# Antibody mutations against a Cro/CI family regulator

The target is a Cro/CI family transcriptional regulator from Anaerofustis, possibly just one domain of it. The site is a mostly helical surface that includes a short loop, and the binder is an antibody Fv.

Target sequence: MKIIRKGGVKMQLRDSLNRRIVELCDERGLSINKLANMSAIPPTTVYSMFDGKCGNPSFKTIKMICDSLDMDIKDFFDSELFINLEKGFK

Starting design: VH: EVQLVQSGAEVKKPGESLKISCKGSGYTFTKYKIGWVRQMPGKGLEWMGYIFPGINFIRYSEKFKVQVTISADKSISTAYLQWSSLKASDTAMYYCARRGDSPESRRSLSVWGQGTLVTVSS VL: DIVMTQTPLSLSVTPGQPASISCRSSQSLVNIAGDNMLHWYLQKPGQSPQLLIYEASNRASGVPDRFSGSGSGTDFTLKISRVEAEDVGVYYCMQTRQLPFTFGQGTKVEIK

Modelled complex:
């Protein structure tokens, strides 16, 4: 399933990472909270990811999610969500 | 108290545009997906898609992705379902729905709006 | 898409008697965590759907204990131990194992 974007606005890395996590949950019939529990991620970490108060999920968090889903890290990033991201420098 | 309150019934003609709304209250709007469900007269329920407002992530059932636009306005805790050109076959009851608050009910639609009846006829 | 098939499509029940509704999916509804992603709803006349049972067997808050759900994988059952007048309406199963979410056709329950 692909994201349709209007206006050509580049996505921030945090937004793409969070959307990818939601995609993976949808594909597997998991709630985000259930995935966090399976991955030994604190519930407060999960909730802060979507309220704008936290930076990017750590790489460790992404690895733990991949481990609980039995997927390679490269497959986490194999998504159109990561194409044409906003540059990390100004 | 968690509530979803939808906009009122609409009577429209083919070719007209329409935007119906679903206002969430009693919870943090950005942290929950809002789904849309269609019920044609005398028929069952059909899931149309959702929006996750906190990350502006929208996913459609393939059947509906070219027929409607799902959106939200976080500043007023409101989700929208929108047609650019209505057809008579769009006549239906439309519900918005949110997942529940309990850890287990979070994977099911447990909070429903009251429905918006859309009638499209000449 | 996962096809959800309900039987019967209509059920006429004497008050106080049991009722049973079957829901069958075209694919397993078990997710990687071992949960059955199958839910039951009641739509009373003129009302929005209301959740009765989530994840095959768990009653939603405020749902009377005369309602119970069972089954796993592809075969699920909703039972009402004693049907009451307030139980009339259309019952739907719905799967959330994968997008798009899909509903059964509905089972209309009425009192005879």

Every structure and binding outcome here is computed, and nothing has been measured. Antibody residues carry H: for the heavy chain or L: for the light, numbered sequentially along each, while target residues have no prefix.

In the starting model, CDR-H2 lays H:Phe52, H:Ile55 and H:Phe57 over a patch around Arg19, Val22 and Phe50. Nearby, Asp26 takes salt bridges from H:Lys33 and H:Arg59 and a hydrogen bond from H:Tyr50. The light chain meets the backbone around Gly29.

## H:Phe57Glu and H:Arg106His

The first candidate carries H:Phe57Glu and H:Arg106His, and the computed verdict is strongly detrimental. H:Phe57 normally rests against Arg19, Val22 and Glu23, whereas H:Arg106, in CDR-H3, only grazes Ser31. The variant has no reliable pose to inspect. Trading a ring for a negative charge beside Glu23 looks costly, though the two mutations cannot be separated here.

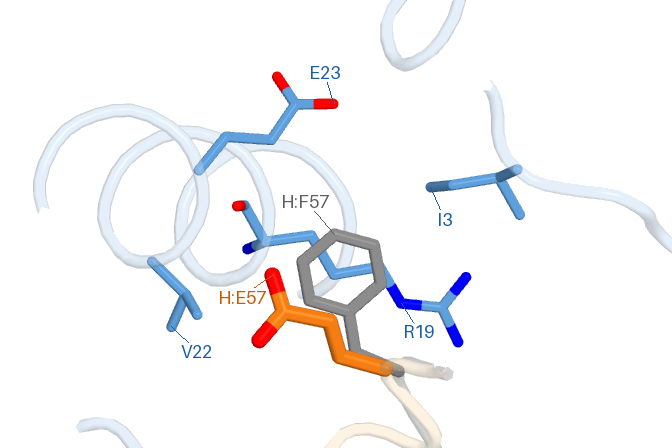
H:Phe57Glu laid onto the earlier pose near Arg19, Val22 and Glu23, with the old side chain gray, the new one orange and target residues blue. The close-ups each come from a single predicted structure, whose polar contacts are dashed; the discussion ignores those that don't recur across predictions.

## H:Ile55Asn and H:Arg59Trp

Combining H:Ile55Asn with H:Arg59Trp is expected to weaken binding severely. H:Ile55 sits against Asn18, Arg19 and Phe50, and H:Arg59 touches Met1 while pairing with Asp26. This candidate makes a hydrophobic contact polar and removes a complementary charge. Either could explain why it cannot be placed with confidence, and the start remains the working design.

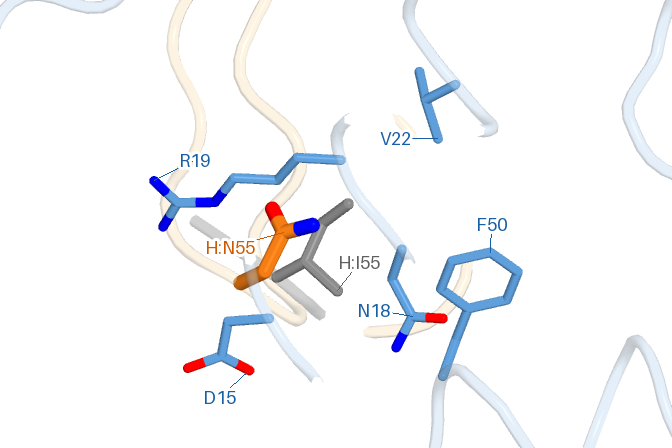
H:Ile55Asn superposed on the earlier pose, beside Asn18, Arg19, Val22 and Phe50.

## H:Gly54Ile

The H:Gly54Ile variant shows a gain in predicted affinity. Glycine at this CDR-H2 position hardly reaches Phe50, but isoleucine lies against both Phe50 and Asp51. The branched side chain probably fills spare room at the edge of the hydrophobic patch and shields more of the target's ring from water. It joins the working design.

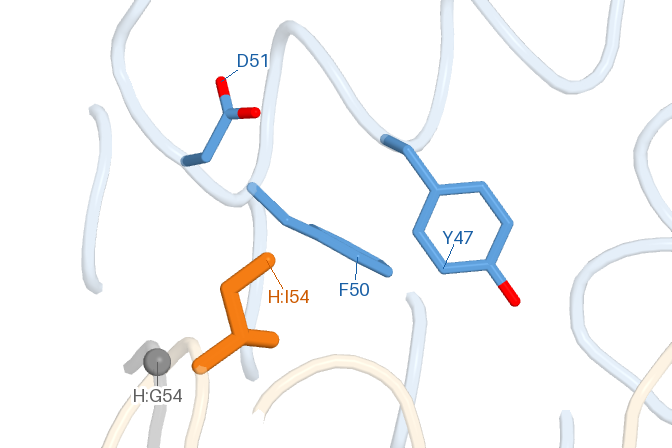
H:Gly54Ile with Tyr47, Phe50 and Asp51.

## H:Arg59Gly and L:Arg97Phe

Together, H:Arg59Gly and L:Arg97Phe make modelled binding far weaker. Glycine cannot supply the salt bridge from H:Arg59 to Asp26. In CDR-L3, L:Arg97 leans on Arg28, hydrogen-bonds to the Glu27 backbone and bonds through its own backbone to Gly29, and a phenyl ring has no donor to offer Glu27. No dependable pose emerges, so either polar loss may be responsible. Both arginines stay.

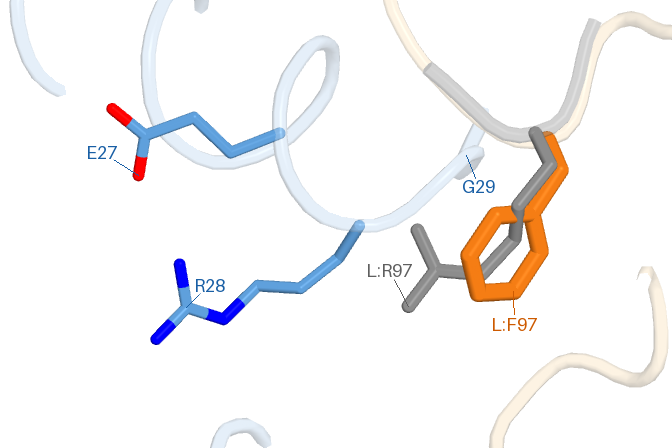
L:Arg97Phe laid onto the earlier pose, next to Glu27, Arg28 and Gly29.

## H:Phe52Ile

What H:Phe52Ile produces is much weaker predicted binding. The phenylalanine presses against Val22 and Phe50, and with isoleucine the complex no longer settles into a convincing arrangement. Since both side chains are hydrophobic, the reach and flat face of the ring seem to be what count. Phenylalanine is retained.

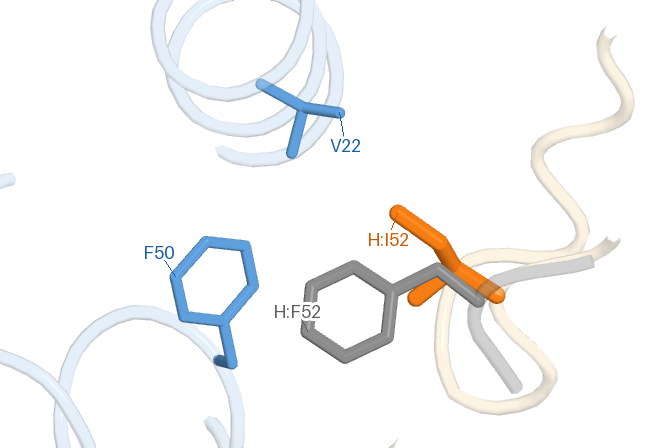
H:Phe52Ile beside Val22 and Phe50.

## L:Asn31Tyr

For L:Asn31Tyr, the predicted effect is severely detrimental. This CDR-L1 asparagine hydrogen-bonds to the backbone of Gly29 in the target's loop. A small amide suits such a close approach, while tyrosine would probably crowd the loop and carry its hydroxyl too far. There is no trustworthy pose to confirm that, and the mutation is dropped.

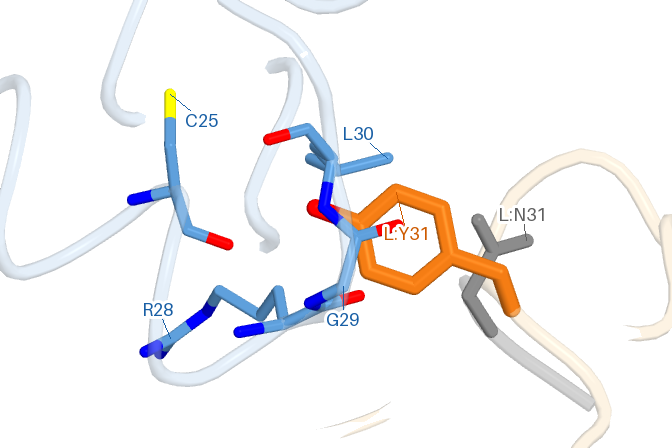
L:Asn31Tyr overlaid on the earlier pose, with Cys25, Arg28, Gly29 and Leu30.

## H:Phe57Gln

H:Phe57Gln is expected to weaken binding greatly. It removes the ring that spans Arg19, Val22 and Glu23, and leaves the binding mode uncertain. Glutamine is neutral and comes alone, so the earlier glutamate result need not depend on charge repulsion. Losing the aromatic surface appears to be enough, and H:Phe57 stays.

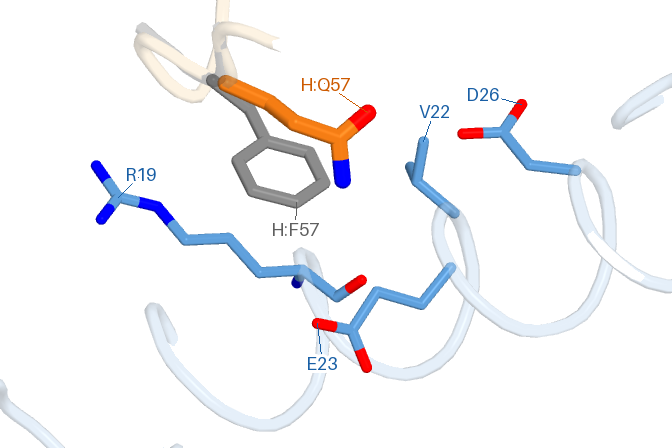
H:Phe57Gln placed on the earlier pose, near Arg19, Val22, Glu23 and Asp26.

## H:Ile55Val and L:Gln98Asn

The candidate with H:Ile55Val and L:Gln98Asn loses predicted affinity. Valine keeps the backbone hydrogen bond to Arg19 and still touches Arg19 and Phe50, but being a carbon smaller it misses Asn18. L:Gln98 only brushes Asp26, and asparagine is similarly marginal against Asp26 and Glu27. These small shifts do not clearly identify a cause, and neither mutation is kept.

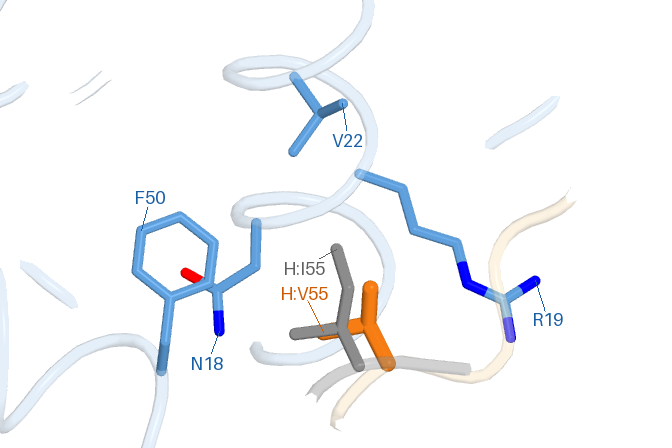
H:Ile55Val among Asn18, Arg19, Val22 and Phe50.

## H:Ile58Ala and H:Ser105Gly

H:Ile58Ala plus H:Ser105Gly makes computed binding stronger. Neither position, in CDR-H2 and CDR-H3 respectively, holds a steady target contact before or after, and H:Ile55 even loses its backbone hydrogen bond to Arg19. The contacts do not explain the gain, although the smaller residues might let the loops settle differently. Both enter the working design.

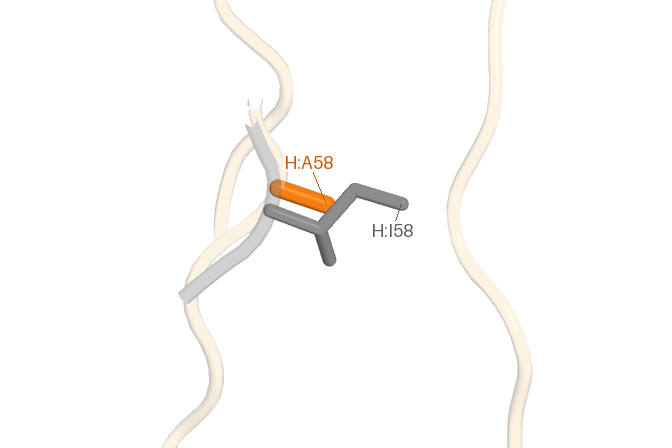
H:Ile58Ala, with no target residue near enough to draw.

## H:Phe52Tyr and L:Arg97Thr

What H:Phe52Tyr and L:Arg97Thr produce is weaker modelled binding. Tyrosine preserves the ring's contacts with Val22 and Phe50. Threonine makes a backbone-to-backbone bond with Gly29 but gives up the arginine's hold on Glu27 and Arg28, while L:Ala33 comes against Lys34. The cost could lie in the lost arginine contacts or in a hydroxyl brought near a nonpolar patch. The pair is set aside.

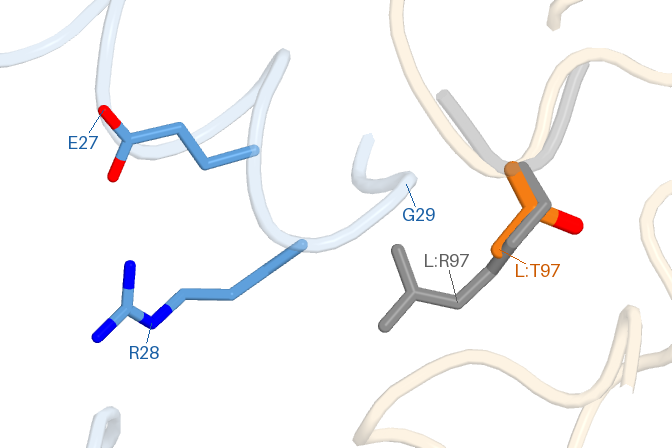
L:Arg97Thr alongside Glu27, Arg28 and Gly29.

## H:Arg99Ile and L:Met37Ile

On H:Arg99Ile with L:Met37Ile, the computed verdict is beneficial. H:Arg99, in CDR-H3, forms a salt bridge with Asp26, and its replacement has no steady target contact. Both L:Met37 and L:Ile37 merely skim Gly29.

The new contacts appear elsewhere: H:Phe52 meets Ile32, and H:Asp101 hydrogen-bonds to the backbones of Ile32 and Asn33. Perhaps the loops repack to bring that aspartate into position, while Asp26 has enough other positive partners to spare one. Neither mutation can be credited alone, and both are carried forward.

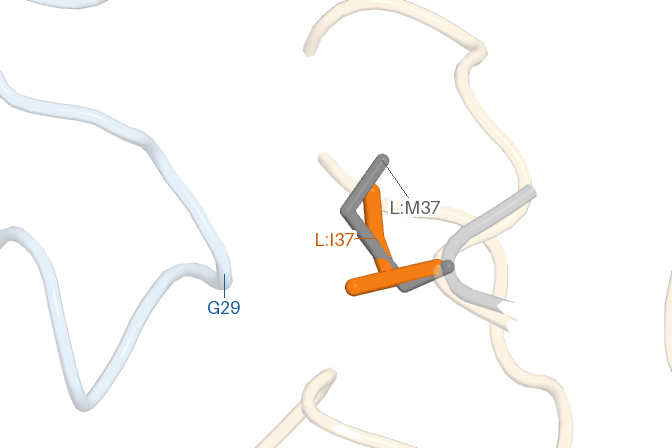
L:Met37Ile near Gly29.

## H:Phe57Tyr

H:Phe57Tyr is expected to leave binding about as it is. The ring still covers Arg19, Val22 and Glu23, and tyrosine adds a hydrogen bond to Glu23. That bond may only repay the cost of stripping water from its partners. The result supports a need for an aromatic ring here, and the working design keeps phenylalanine.

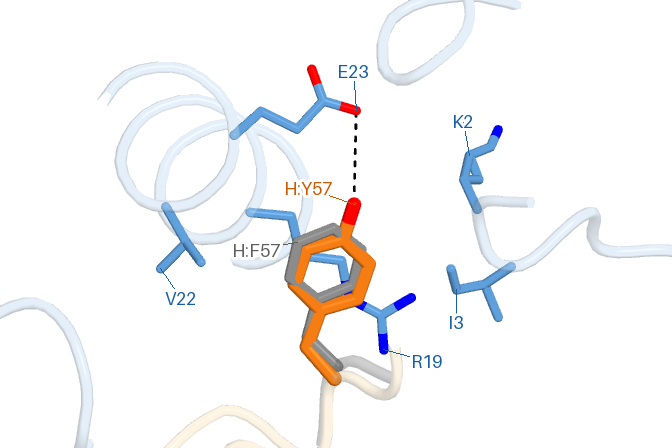
H:Phe57Tyr with Lys2, Ile3, Arg19, Val22 and Glu23.

## H:Phe57Tyr and H:Asp101Gln

Pairing H:Phe57Tyr with H:Asp101Gln brings a loss of predicted affinity. H:Asp101 hydrogen-bonds to Ser31, Tyr47 and the backbones of Ile32 and Asn33, whereas glutamine keeps only the Tyr47 bond. H:Tyr57 now touches Arg19 and Val22 but not Glu23. Because the tyrosine alone is neutral, suspicion falls on the glutamine: a short carboxylate can gather neighboring donors in a way a longer amide probably cannot. Neither mutation is adopted.

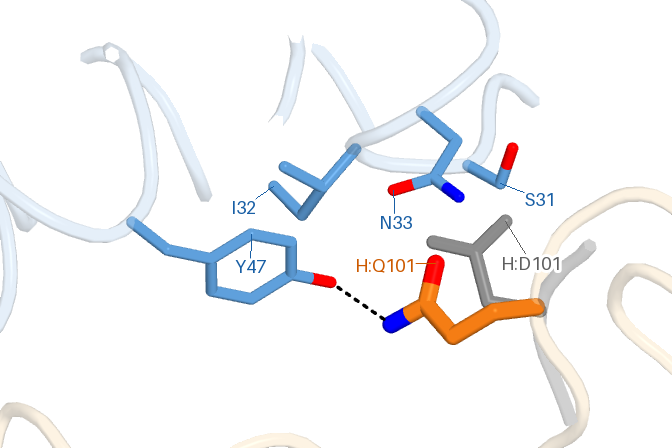
H:Asp101Gln beside Ser31, Ile32, Asn33 and Tyr47.

## H:Ile55Val

On its own, H:Ile55Val makes modelled binding little different. Isoleucine here contacts Asn18, Arg19, Val22 and Phe50, while valine rests on Phe50 and recovers the backbone bond to Arg19. A smaller hydrophobe seems adequate. That hints at L:Gln98Asn as the trouble in the earlier pair, although the background has since changed. Isoleucine stays.

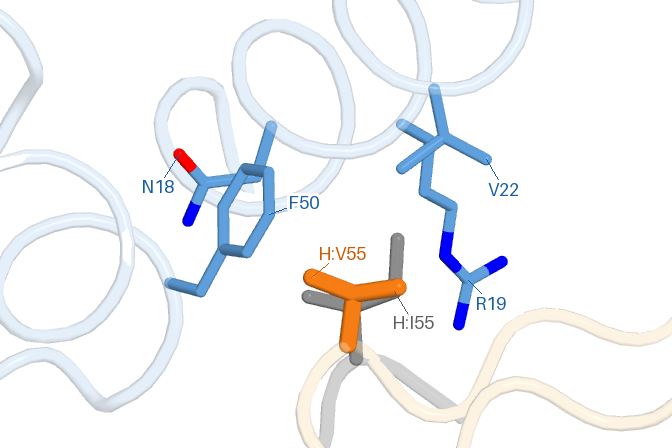
H:Ile55Val facing Asn18, Arg19, Val22 and Phe50.

## H:Ile55Asp

What H:Ile55Asp produces is far weaker predicted binding. Aspartate makes the backbone bond to Arg19 but none of isoleucine's packing. The disturbance spreads along CDR-H2: H:Asn56 loses its backbone bond to Arg19, H:Phe57 leaves Val22, and H:Arg59 parts from Asp26. A new salt bridge from H:Arg107 to Asp26 does not compensate. A charge seems poorly tolerated against Val22 and Phe50, even with Arg19 close by, and the mutation is discarded.

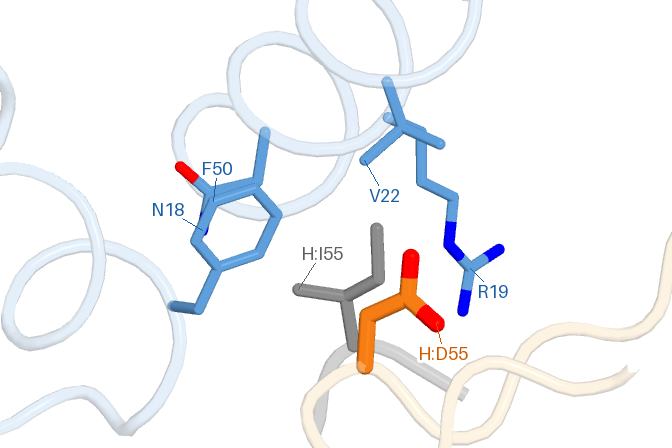
H:Ile55Asp with Asn18, Arg19, Val22 and Phe50.

## The final design

The best design overall carries H:Gly54Ile, H:Ile58Ala, H:Arg99Ile, H:Ser105Gly and L:Met37Ile. It is predicted to bind far better than the start, and its interface is modelled with confidence.

Final sequence: VH: EVQLVQSGAEVKKPGESLKISCKGSGYTFTKYKIGWVRQMPGKGLEWMGYIFPIINFARYSEKFKVQVTISADKSISTAYLQWSSLKASDTAMYYCARIGDSPEGRRSLSVWGQGTLVTVSS VL: DIVMTQTPLSLSVTPGQPASISCRSSQSLVNIAGDNILHWYLQKPGQSPQLLIYEASNRASGVPDRFSGSGSGTDFTLKISRVEAEDVGVYYCMQTRQLPFTFGQGTKVEIK

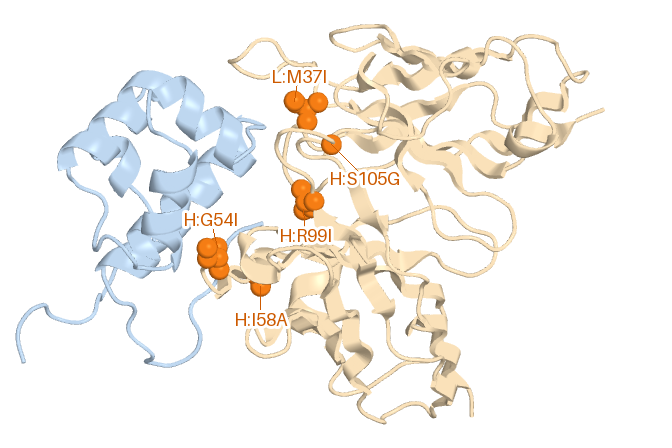
The whole final complex, with the target pale blue, the binder pale orange and side chains that differ from the start as orange spheres.

## What this target wants from a binder

The predictions favor a hydrophobic CDR-H2 over Val22 and Phe50. That means phenylalanine at H:52, isoleucine at H:54, isoleucine or valine at H:55, and phenylalanine or tyrosine at H:57.

Around this core they favor well-placed polar groups. H:Lys33, H:Tyr50 and H:Arg59 surround Asp26, H:Asp101 engages Ser31 through Asn33 and Tyr47, and L:Asp35 pairs with Lys34. L:Asn31, L:Arg97 and H:Arg107 hold the backbone between Glu27 and Leu30. Of these, only L:Asn31 is tested by a lone mutation. Positions with little or no contact also deserve attention, and a favorable pair of mutations can even give up a salt bridge.

The predictions argue against losing the ring at H:52 or H:57, putting a negative charge at H:55, or placing a bulky ring at L:31. More tentatively, since the evidence comes from pairs, they also disfavor replacing H:Asp101, H:Arg59 or L:Arg97.